# Editing a nanobody against latexin

The target is latexin from Polypteridae: MKELNPSYYETTRAAQVALHYTNYQHASLFSHFSYGTVKSCSLEELPGVGNKYHLVFTEDKTSSEDVMGIHTAQILFSHTETRTAPQVNCTYNDTAKANTADDEHAFYEHMRKQGKLVDGKYIPDGHGNIPAEMKPFWLLGRIASSYVMWQESSESTLYNMATVLSFQQLRPEDDFLDFEYVVLLHDMVSQEITQWSMHVRWNPTQGVKVLNYARDPRNIPFPGTAKATMSPASLS

The starting nanobody, numbered sequentially like the target: EVQLVESGGGLVQAGGSLRLSCVASGITSPLILMAWYRQPPGNERDWVATILVKMTFYADSVKGRFTVSRDNAKNTLYLQMNSLEPEDTATYYCWDYVHEIWGQGTLVTVSS

Structure prediction before any mutation:
Amino acid sequence: MKELNPSYYETTRAAQVALHYTNYQHASLFSHFSYGTVKSCSLEELPGVGNKYHLVFTEDKTSSEDVMGIHTAQILFSHTETRTAPQVNCTYNDTAKANTADDEHAFYEHMRKQGKLVDGKYIPDGHGNIPAEMKPFWLLGRIASSYVMWQESSESTLYNMATVLSFQQLRPEDDFLDFEYVVLLHDMVSQEITQWSMHVRWNPTQGVKVLNYARDPRNIPFPGTAKATMSPASLS
Amino acid sequence: EVQLVESGGGLVQAGGSLRLSCVASGITSPLILMAWYRQPPGNERDWVATILVKMTFYADSVKGRFTVSRDNAKNTLYLQMNSLEPEDTATYYCWDYVHEIWGQGTLVTVSS
Repeated sequence: MKELNPSYYETTRAAQVALHYTNYQHASLFSHFSYGTVKSCSLEELPGVGNKYHLVFTEDKTSSEDVMGIHTAQILFSHTETRTAPQVNCTYNDTAKANTADDEHAFYEHMRKQGKLVDGKYIPDGHGNIPAEMKPFWLLGRIASSYVMWQESSESTLYNMATVLSFQQLRPEDDFLDFEYVVLLHDMVSQEITQWSMHVRWNPTQGVKVLNYARDPRNIPFPGTAKATMSPASLS
Repeated sequence: EVQLVESGGGLVQAGGSLRLSCVASGITSPLILMAWYRQPPGNERDWVATILVKMTFYADSVKGRFTVSRDNAKNTLYLQMNSLEPEDTATYYCWDYVHEIWGQGTLVTVSS
């Protein structure tokens, strides 16, 4: 066990992976978890297995709330020959979580009743604006991207979702809303920007599910383009 | 037809400054991700700087000396180059991700 400086890059990277996991598991289309700061981190080196990070970190505090979200997490980055998604255990104080159930239900009923399929492009737009009616779809894209960023992270990456290029609602076949998303992810370590497609479904009872995703192989002339493979082990 | 036209290149002494412009015309979608690249004589294109919505990113070799910016009203991307070095000699190209197009380039020569 080696204590790490909470402000170190590797500490922030591990916390962001835990946050990606937490957003995918627990965020809503009306509220998400924002990164605050790391309070403590220790590294457990496991020869022949990988590196395990033990973290306590906070959410970003809003100016109107005194209750701060605190997360306790363990993240294992495996050192096997075949890359696998980091293994995450994370808990947080539930009293800080926003209650968005009424908003989610109202949105779901609206979407089921409106009678036409929706789509959108460039969210935010070139000026950084998100139209109010697009906000739930932008947050849906962020939550779905958190799955990809969690699955694809390593000790050498620090992913963030840069933008939603497009989304398109698919014809409903059950009680889920289904979408195809195309997003840009930014790796803050390499400065690479990569394009990903995702099949995303949602309902208020079961939350967000990513059924499959793929990196777009389109040639993006950017230095050090990382090779990404579609490997959603949790989605078979 | 979508086009990108670079301008502002020229001959400058080491330590000098230049400002490059890239004007986009005929655009059919927003200019959300644009970049500057450079191709030194006899070498491949190297990434210089990127603007994505409001975020900017720089190659290590130009960080602190170059600044990328954009004027959305004029559909123009800029590269301000300060403290130029002979190693900055290259043809500079702008690139737009959404339309998948390059400009024709503008030559920058930095003499010692």

None of these binders has been made or assayed, so every structure and binding effect here is a computed prediction.

## 1. L52G

Problem: The starting nanobody is the first baseline. What happens when its CDR2 receives L52G?

Solution: The modelled interaction gets weaker. The binder's L52 rests against target A162, whereas the glycine mutant cannot be placed reliably on the target. Removing the side chain probably costs a hydrophobic contact and loosens the loop. The baseline keeps L52.

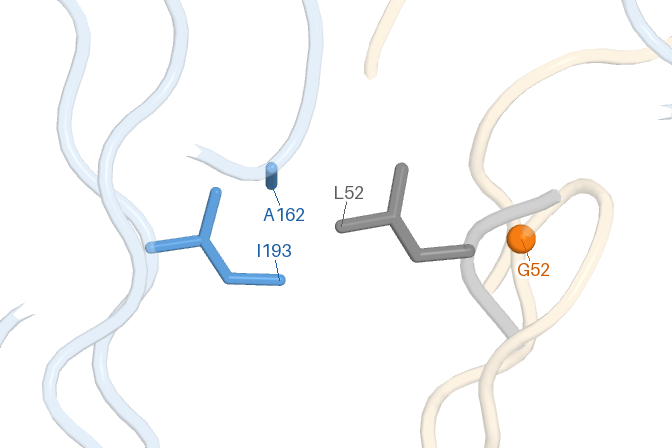
L52G laid onto the earlier pose, with the old side chain gray, the new residue orange and target A162 and I193 blue. Each close-up shows one of several predicted models, with close polar atoms joined by dashes; the text goes by what most predictions agree on, which may be fewer bonds.

## 2. P30G

Problem: How does the binder respond to P30G in CDR1?

Solution: This edit is predicted to boost binding. Proline lies against target Y122, while glycine only grazes G126 and H127. Binder S29 gains a backbone-to-backbone hydrogen bond with target G126, and binder L52 and R45 reach target I193 and A228, respectively, although framework Y37, W47 and W102 each give up an interaction.

Proline restricts the backbone, so glycine may free CDR1 to settle against the target loop. P30G enters the baseline.

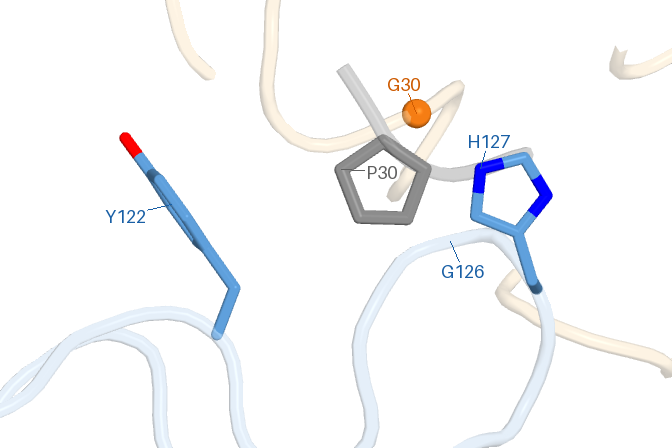
P30G beside target Y122, G126 and H127.

## 3. A59P and Y97S

Problem: What follows from combining A59P in CDR2 with Y97S in CDR3?

Solution: The modelled interface deteriorates. Binder Y97 hydrogen-bonds to target Q195 and leans on I220, but serine loses the bond and hardly reaches I220. Position 59 has no lasting target contact with either residue. The pose shifts, with binder W47 meeting target A226 and binder R45 leaving A228.

Losing the tyrosine is a plausible cause, though proline could also distort the backbone. Neither edit is kept.

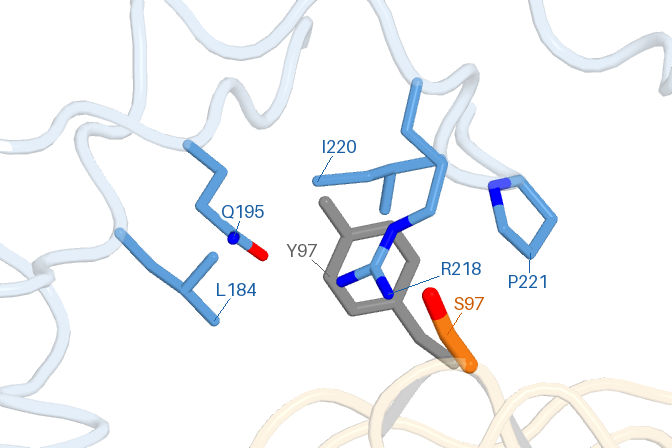
Y97S with target L184, Q195, R218, I220 and P221.

## 4. L31V and L33M

Problem: What do L31V and L33M do together in CDR1?

Solution: The pair is predicted to diminish binding. In the baseline, binder L31 only brushes target G126, while L33 nestles against L184, I193 and F222. The mutant has no dependable pose. Flexible methionine may fit that hydrophobic patch less neatly than leucine, but the valine's effect cannot be separated out. Both leucines stay.

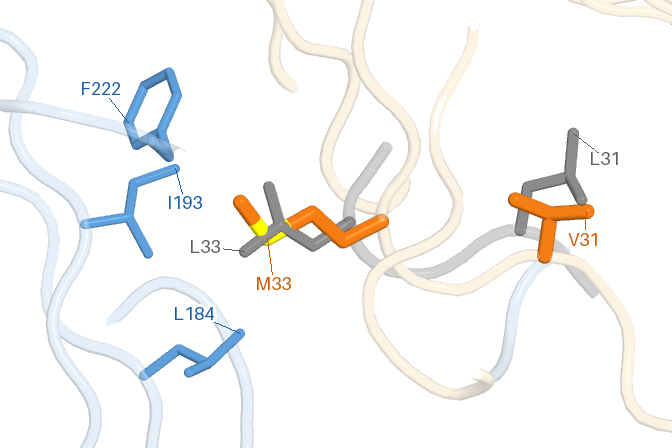
L33M and L31V with target L184, I193 and F222.

## 5. L33Y

Problem: How does the binder fare with L33Y alone?

Solution: Its modelled interaction gets weaker. Leucine sits against target L184, I193 and F222, and with tyrosine the binder's position becomes uncertain. A rigid ring with a polar tip probably suits this space less well than a compact aliphatic side chain. The baseline is unchanged.

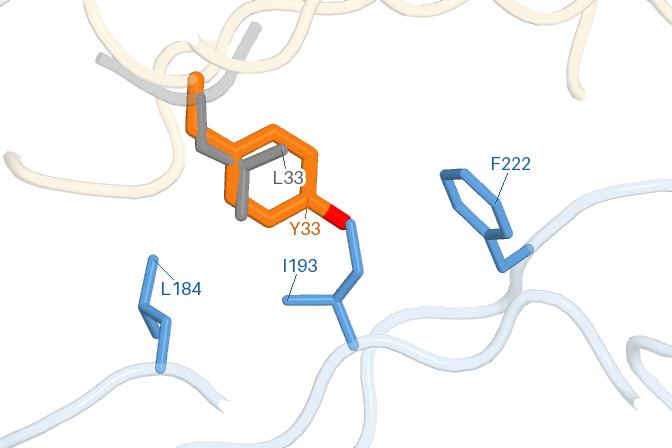
L33Y with target L184, I193 and F222.

## 6. V53I

Problem: V53I adds one carbon to a CDR2 side chain. What is the effect?

Solution: The modelled interaction gets much stronger. Both residues only skim target P124, D125, G126, G128, A162 and T163, so their own contacts do not explain the gain. Elsewhere, binder L52 reaches target H186, and binder Y97 adds contact with L184 and a hydrogen bond to R218, while binder R45 leaves A228.

The extra carbon may subtly improve how the binder is seated. V53I is carried forward.

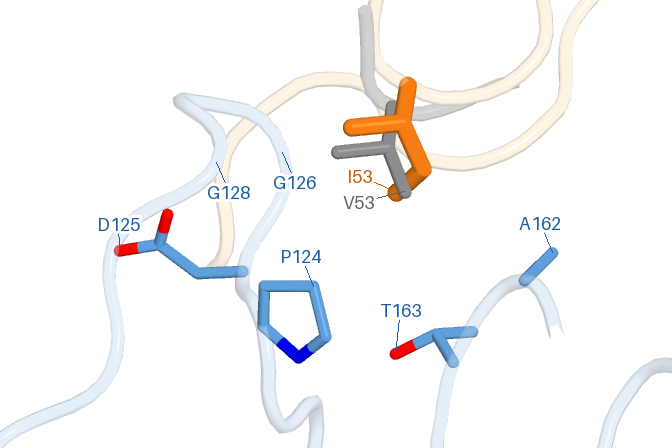
V53I among target P124, D125, G126, G128, A162 and T163.

## 7. L33K and L52N

Problem: What comes of pairing L33K in CDR1 with L52N in CDR2?

Solution: Predicted binding falls sharply. Binder L33 normally meets target I193 and F222, and L52 meets A162, H186 and I193. No reliable pose emerges for the mutant. Charged lysine and polar asparagine are probably costly to bury on this largely nonpolar surface, though their individual shares are unknown. Both edits are discarded.

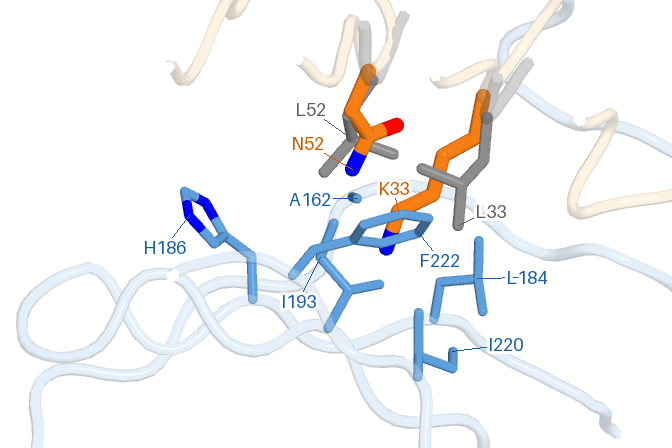
L33K and L52N laid onto the earlier pose, near target A162, H186, I193 and F222.

## 8. I32G

Problem: What does I32G in CDR1 do to the complex?

Solution: The modelled interface deteriorates severely. Binder I32 presses against target Y122, and the glycine mutant finds no well-defined placement. Isoleucine likely supplies a nonpolar surface for the tyrosine ring and steadies CDR1, and glycine can do neither. I32 remains.

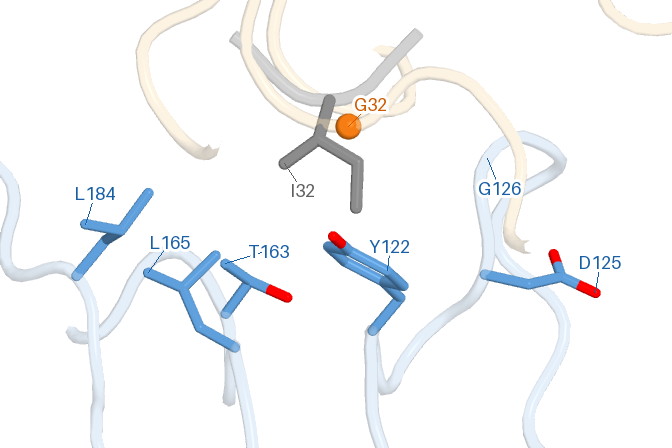
I32G near target Y122, D125, G126 and T163.

## 9. I32V

Problem: How does I32V, at the same position, compare with the baseline?

Solution: It is predicted to diminish binding, though less than glycine does. Valine still touches target Y122, but binder L52 loses target H186, binder Y97 loses its hydrogen bond to R218, and binder E100 no longer lies against R218. The series from glycine to isoleucine suggests that filling this space helps position the whole binder. The baseline retains isoleucine.

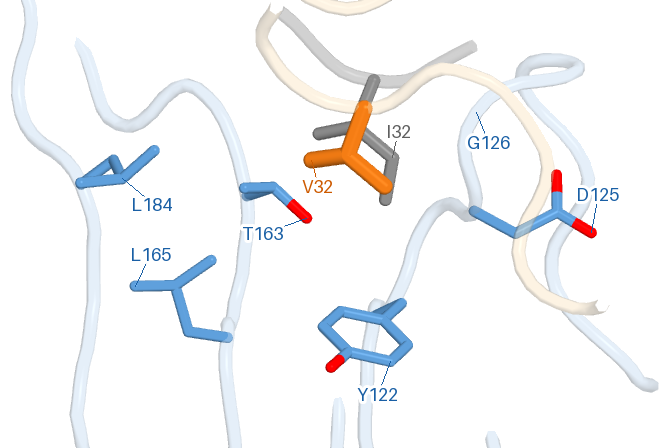
I32V near target Y122, D125, G126 and T163.

## 10. S29I

Problem: What is the result of S29I in CDR1?

Solution: The modelled interaction becomes far weaker. Binder S29 touches target Y122 and shares a backbone hydrogen bond with G126, whereas the mutant cannot be positioned with confidence. Isoleucine branches right beside the backbone, which may disfavor the loop shape that this bond needs. The edit is dropped.

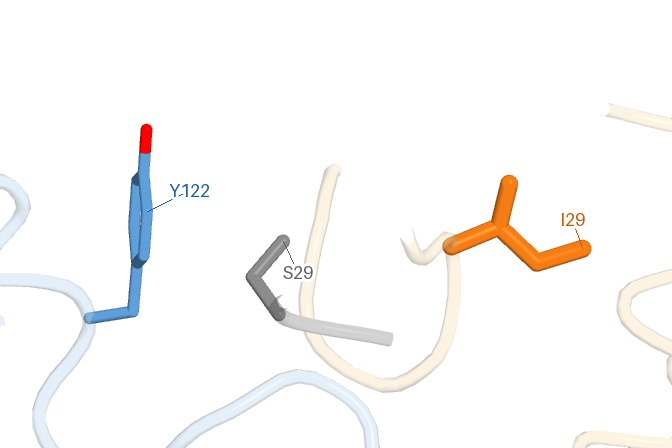
S29I laid onto the earlier pose, beside target Y122.

## 11. L31G and E100D

Problem: What happens with L31G in CDR1 and E100D in CDR3?

Solution: The modelled interface improves. Binder position 31 grazes target G126 both before and after. Binder E100 lies against target R218 and forms a salt bridge with it, while the shorter aspartate makes only faint contact here. Binder I32 gains target T163, and framework R70 loses a hydrogen bond to the G126 backbone.

Added CDR1 flexibility might help, but the contacts give no clear explanation and neither edit is isolated. Both join the baseline.

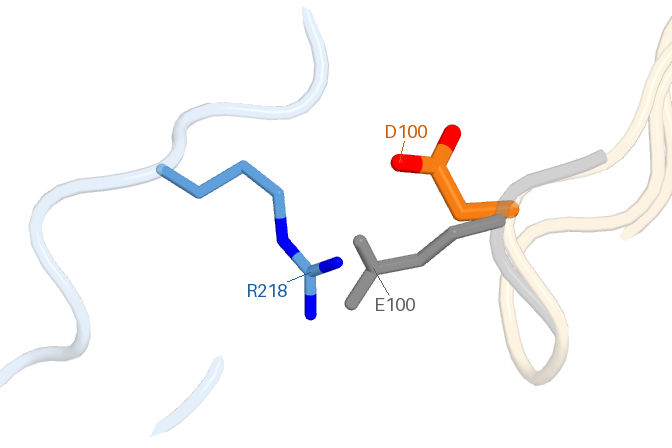
E100D beside target R218.

## 12. S29H and H99D

Problem: How does the binder behave with S29H in CDR1 and H99D in CDR3?

Solution: Together they are predicted to boost binding. Binder H29 preserves serine's contact with target Y122 and its backbone bond to G126. Position 99 has no steady target partner either way, so the contacts leave the gain unexplained.

Histidine is bulky but does not branch beside the backbone, suggesting that isoleucine's difficulty at 29 is more than size. The baseline takes both edits.

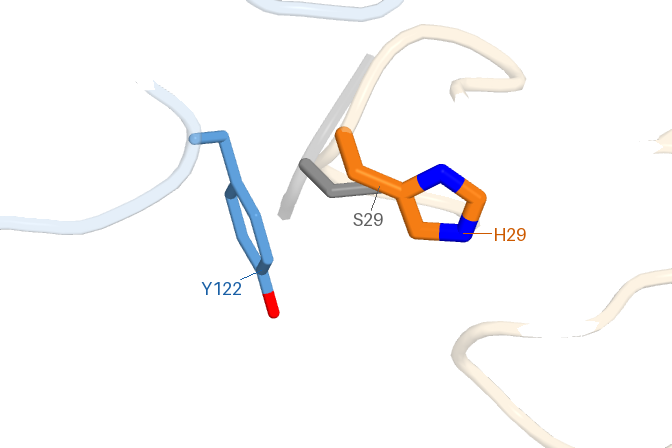
S29H beside target Y122.

## 13. L33T

Problem: What does L33T change in CDR1?

Solution: Predicted binding diminishes. Leucine rests on target I193, whereas threonine scarcely reaches L184, I193 or F222. Binder Y97 loses its contact and backbone hydrogen bond with target R218. Binder W95 trades target P221 for F222, and binder R70 regains its bond to the G126 backbone.

Threonine is probably too short and polar for this patch. With the other replacements at 33, this points to a preference for leucine's particular shape, and L33 stays.

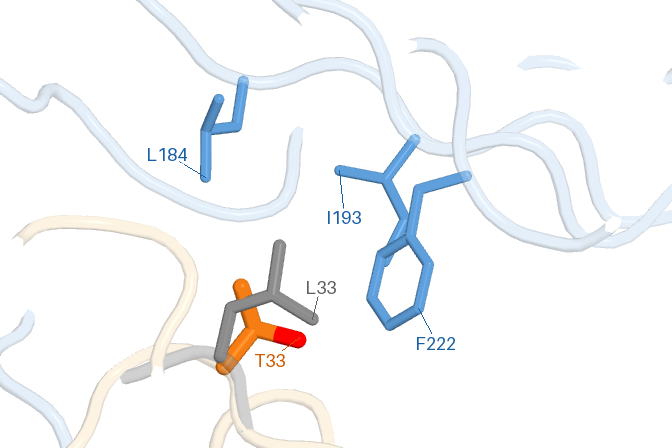
L33T near target L184, I193 and F222, with the old binder laid onto the new pose.

## 14. I53R

Problem: What is the effect of I53R in CDR2?

Solution: The modelled interaction gets weaker. In the current baseline, binder I53 sits against target G126. Arginine instead contacts P124 and hydrogen-bonds to the A162 backbone. That bond may not repay the cost of confining a long, charged side chain where isoleucine fits. I53 is retained.

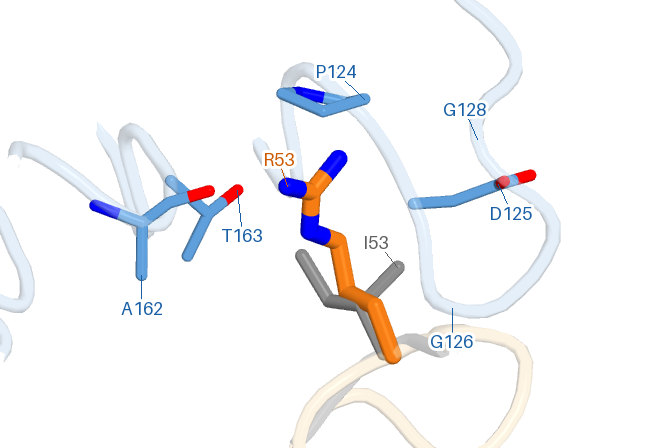
I53R among target P124, D125, G126 and A162.

## 15. K54G and M55N

Problem: How do K54G and M55N in CDR2 affect the design?

Solution: Predicted binding is essentially unchanged. Binder K54 brushes target H127 and G128, and M55 leans on H186, while neither replacement holds a steady contact. These interactions therefore seem to contribute little, unless the edits offset each other. The baseline stays as it is.

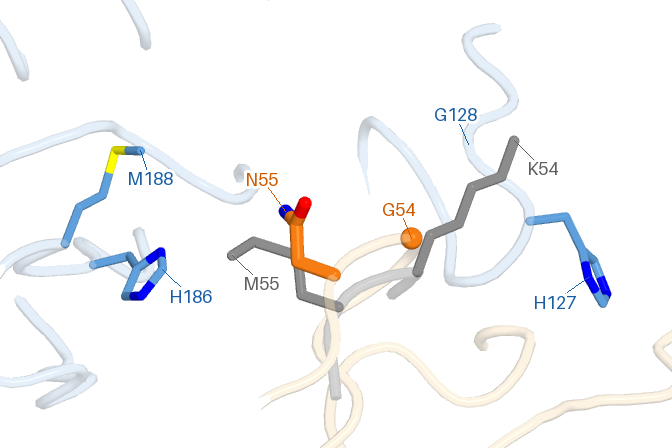
K54G and M55N near target H127, G128, H186 and M188.

## 16. G30R and Y97F

Problem: What results from G30R in CDR1 together with Y97F in CDR3?

Solution: The modelled interface deteriorates. Where glycine skims target G126 and H127, arginine contacts D125 and H127 and forms a salt bridge with D125. Phenylalanine keeps tyrosine's contacts with target L184, R218 and I220 and its backbone bond to R218, but lacks the hydroxyl for bonding to Q195.

Losing that bond, losing glycine's flexibility, or both could outweigh the salt bridge. Neither edit is adopted.

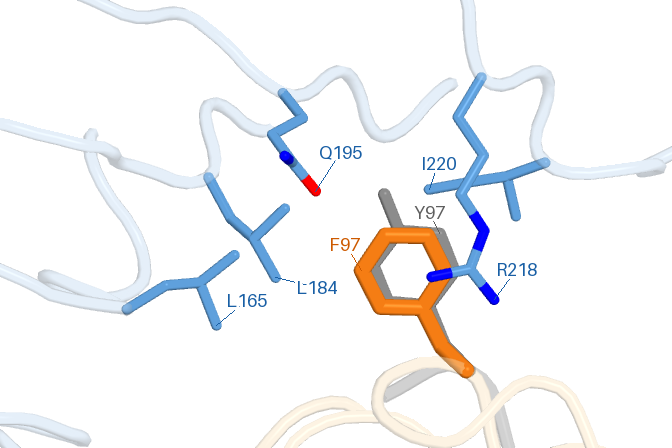
Y97F with target L184, Q195, R218 and I220.

## 17. G30S

Problem: What does G30S do on its own in CDR1?

Solution: It is predicted to diminish binding. Serine turns glycine's faint touch on target G126 and H127 into firmer contact and hydrogen-bonds to H127, but binder I32 loses target T163. As with proline and arginine, a side chain here may hinder the loop's best conformation despite making contacts. G30 stays.

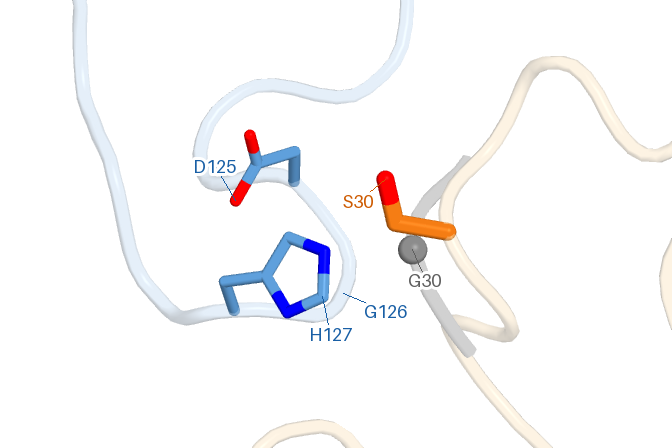
G30S beside target D125, G126 and H127.

## What latexin wants from a binder

The best design is the baseline reached with mutant 12: EVQLVESGGGLVQAGGSLRLSCVASGITHGGILMAWYRQPPGNERDWVATILIKMTFYADSVKGRFTVSRDNAKNTLYLQMNSLEPEDTATYYCWDYVDDIWGQGTLVTVSS

It carries S29H, P30G, L31G, V53I, H99D and E100D. Its modelled interface is confident, and its predicted binding is much stronger than the starting nanobody's.

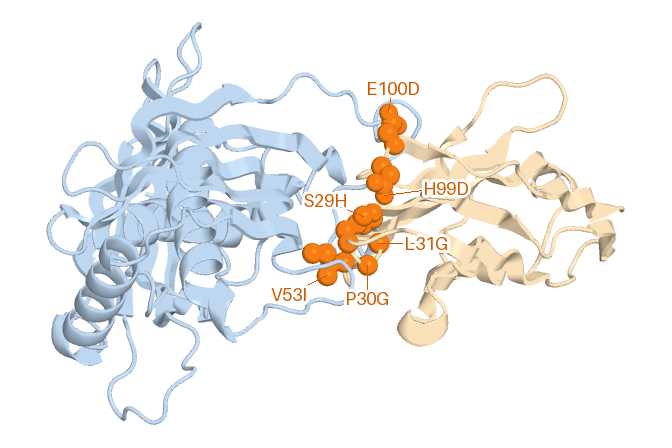
The final complex, with latexin pale blue, the binder pale orange and side chains that differ from the start as orange spheres.

The predictions favor well-fitted aliphatic side chains at the heart of the binder's interface: I32 against target Y122, D125 and T163, L33 against I193, L52 against A162, H186 and I193, and I53 against G126. In CDR1 they favor glycine at 30 and a residue at 29, such as histidine or serine, that keeps the backbone bond to target G126.

In CDR3 they favor tyrosine at 97, whose ring meets target L184, R218 and I220 while its hydroxyl can bond to Q195, although it is only ever edited alongside another position. Binder D100 forms a salt bridge with target R218 in the final model. Binder Y37, W47 and W95 cover the target loop around P221, F57 meets H186 and Q191, N72 bonds to H127, and V98 touches Y122, but these positions go unedited. Binder positions 54 and 55 appear tolerant.

The predictions disfavor shrinking binder positions 32 or 52, replacing L33 with bulkier or polar residues, and placing isoleucine at 29 or arginine at 53. They also caution against trading glycine at 30 for an extra polar contact, since a new hydrogen bond or salt bridge can come with a poorer overall fit.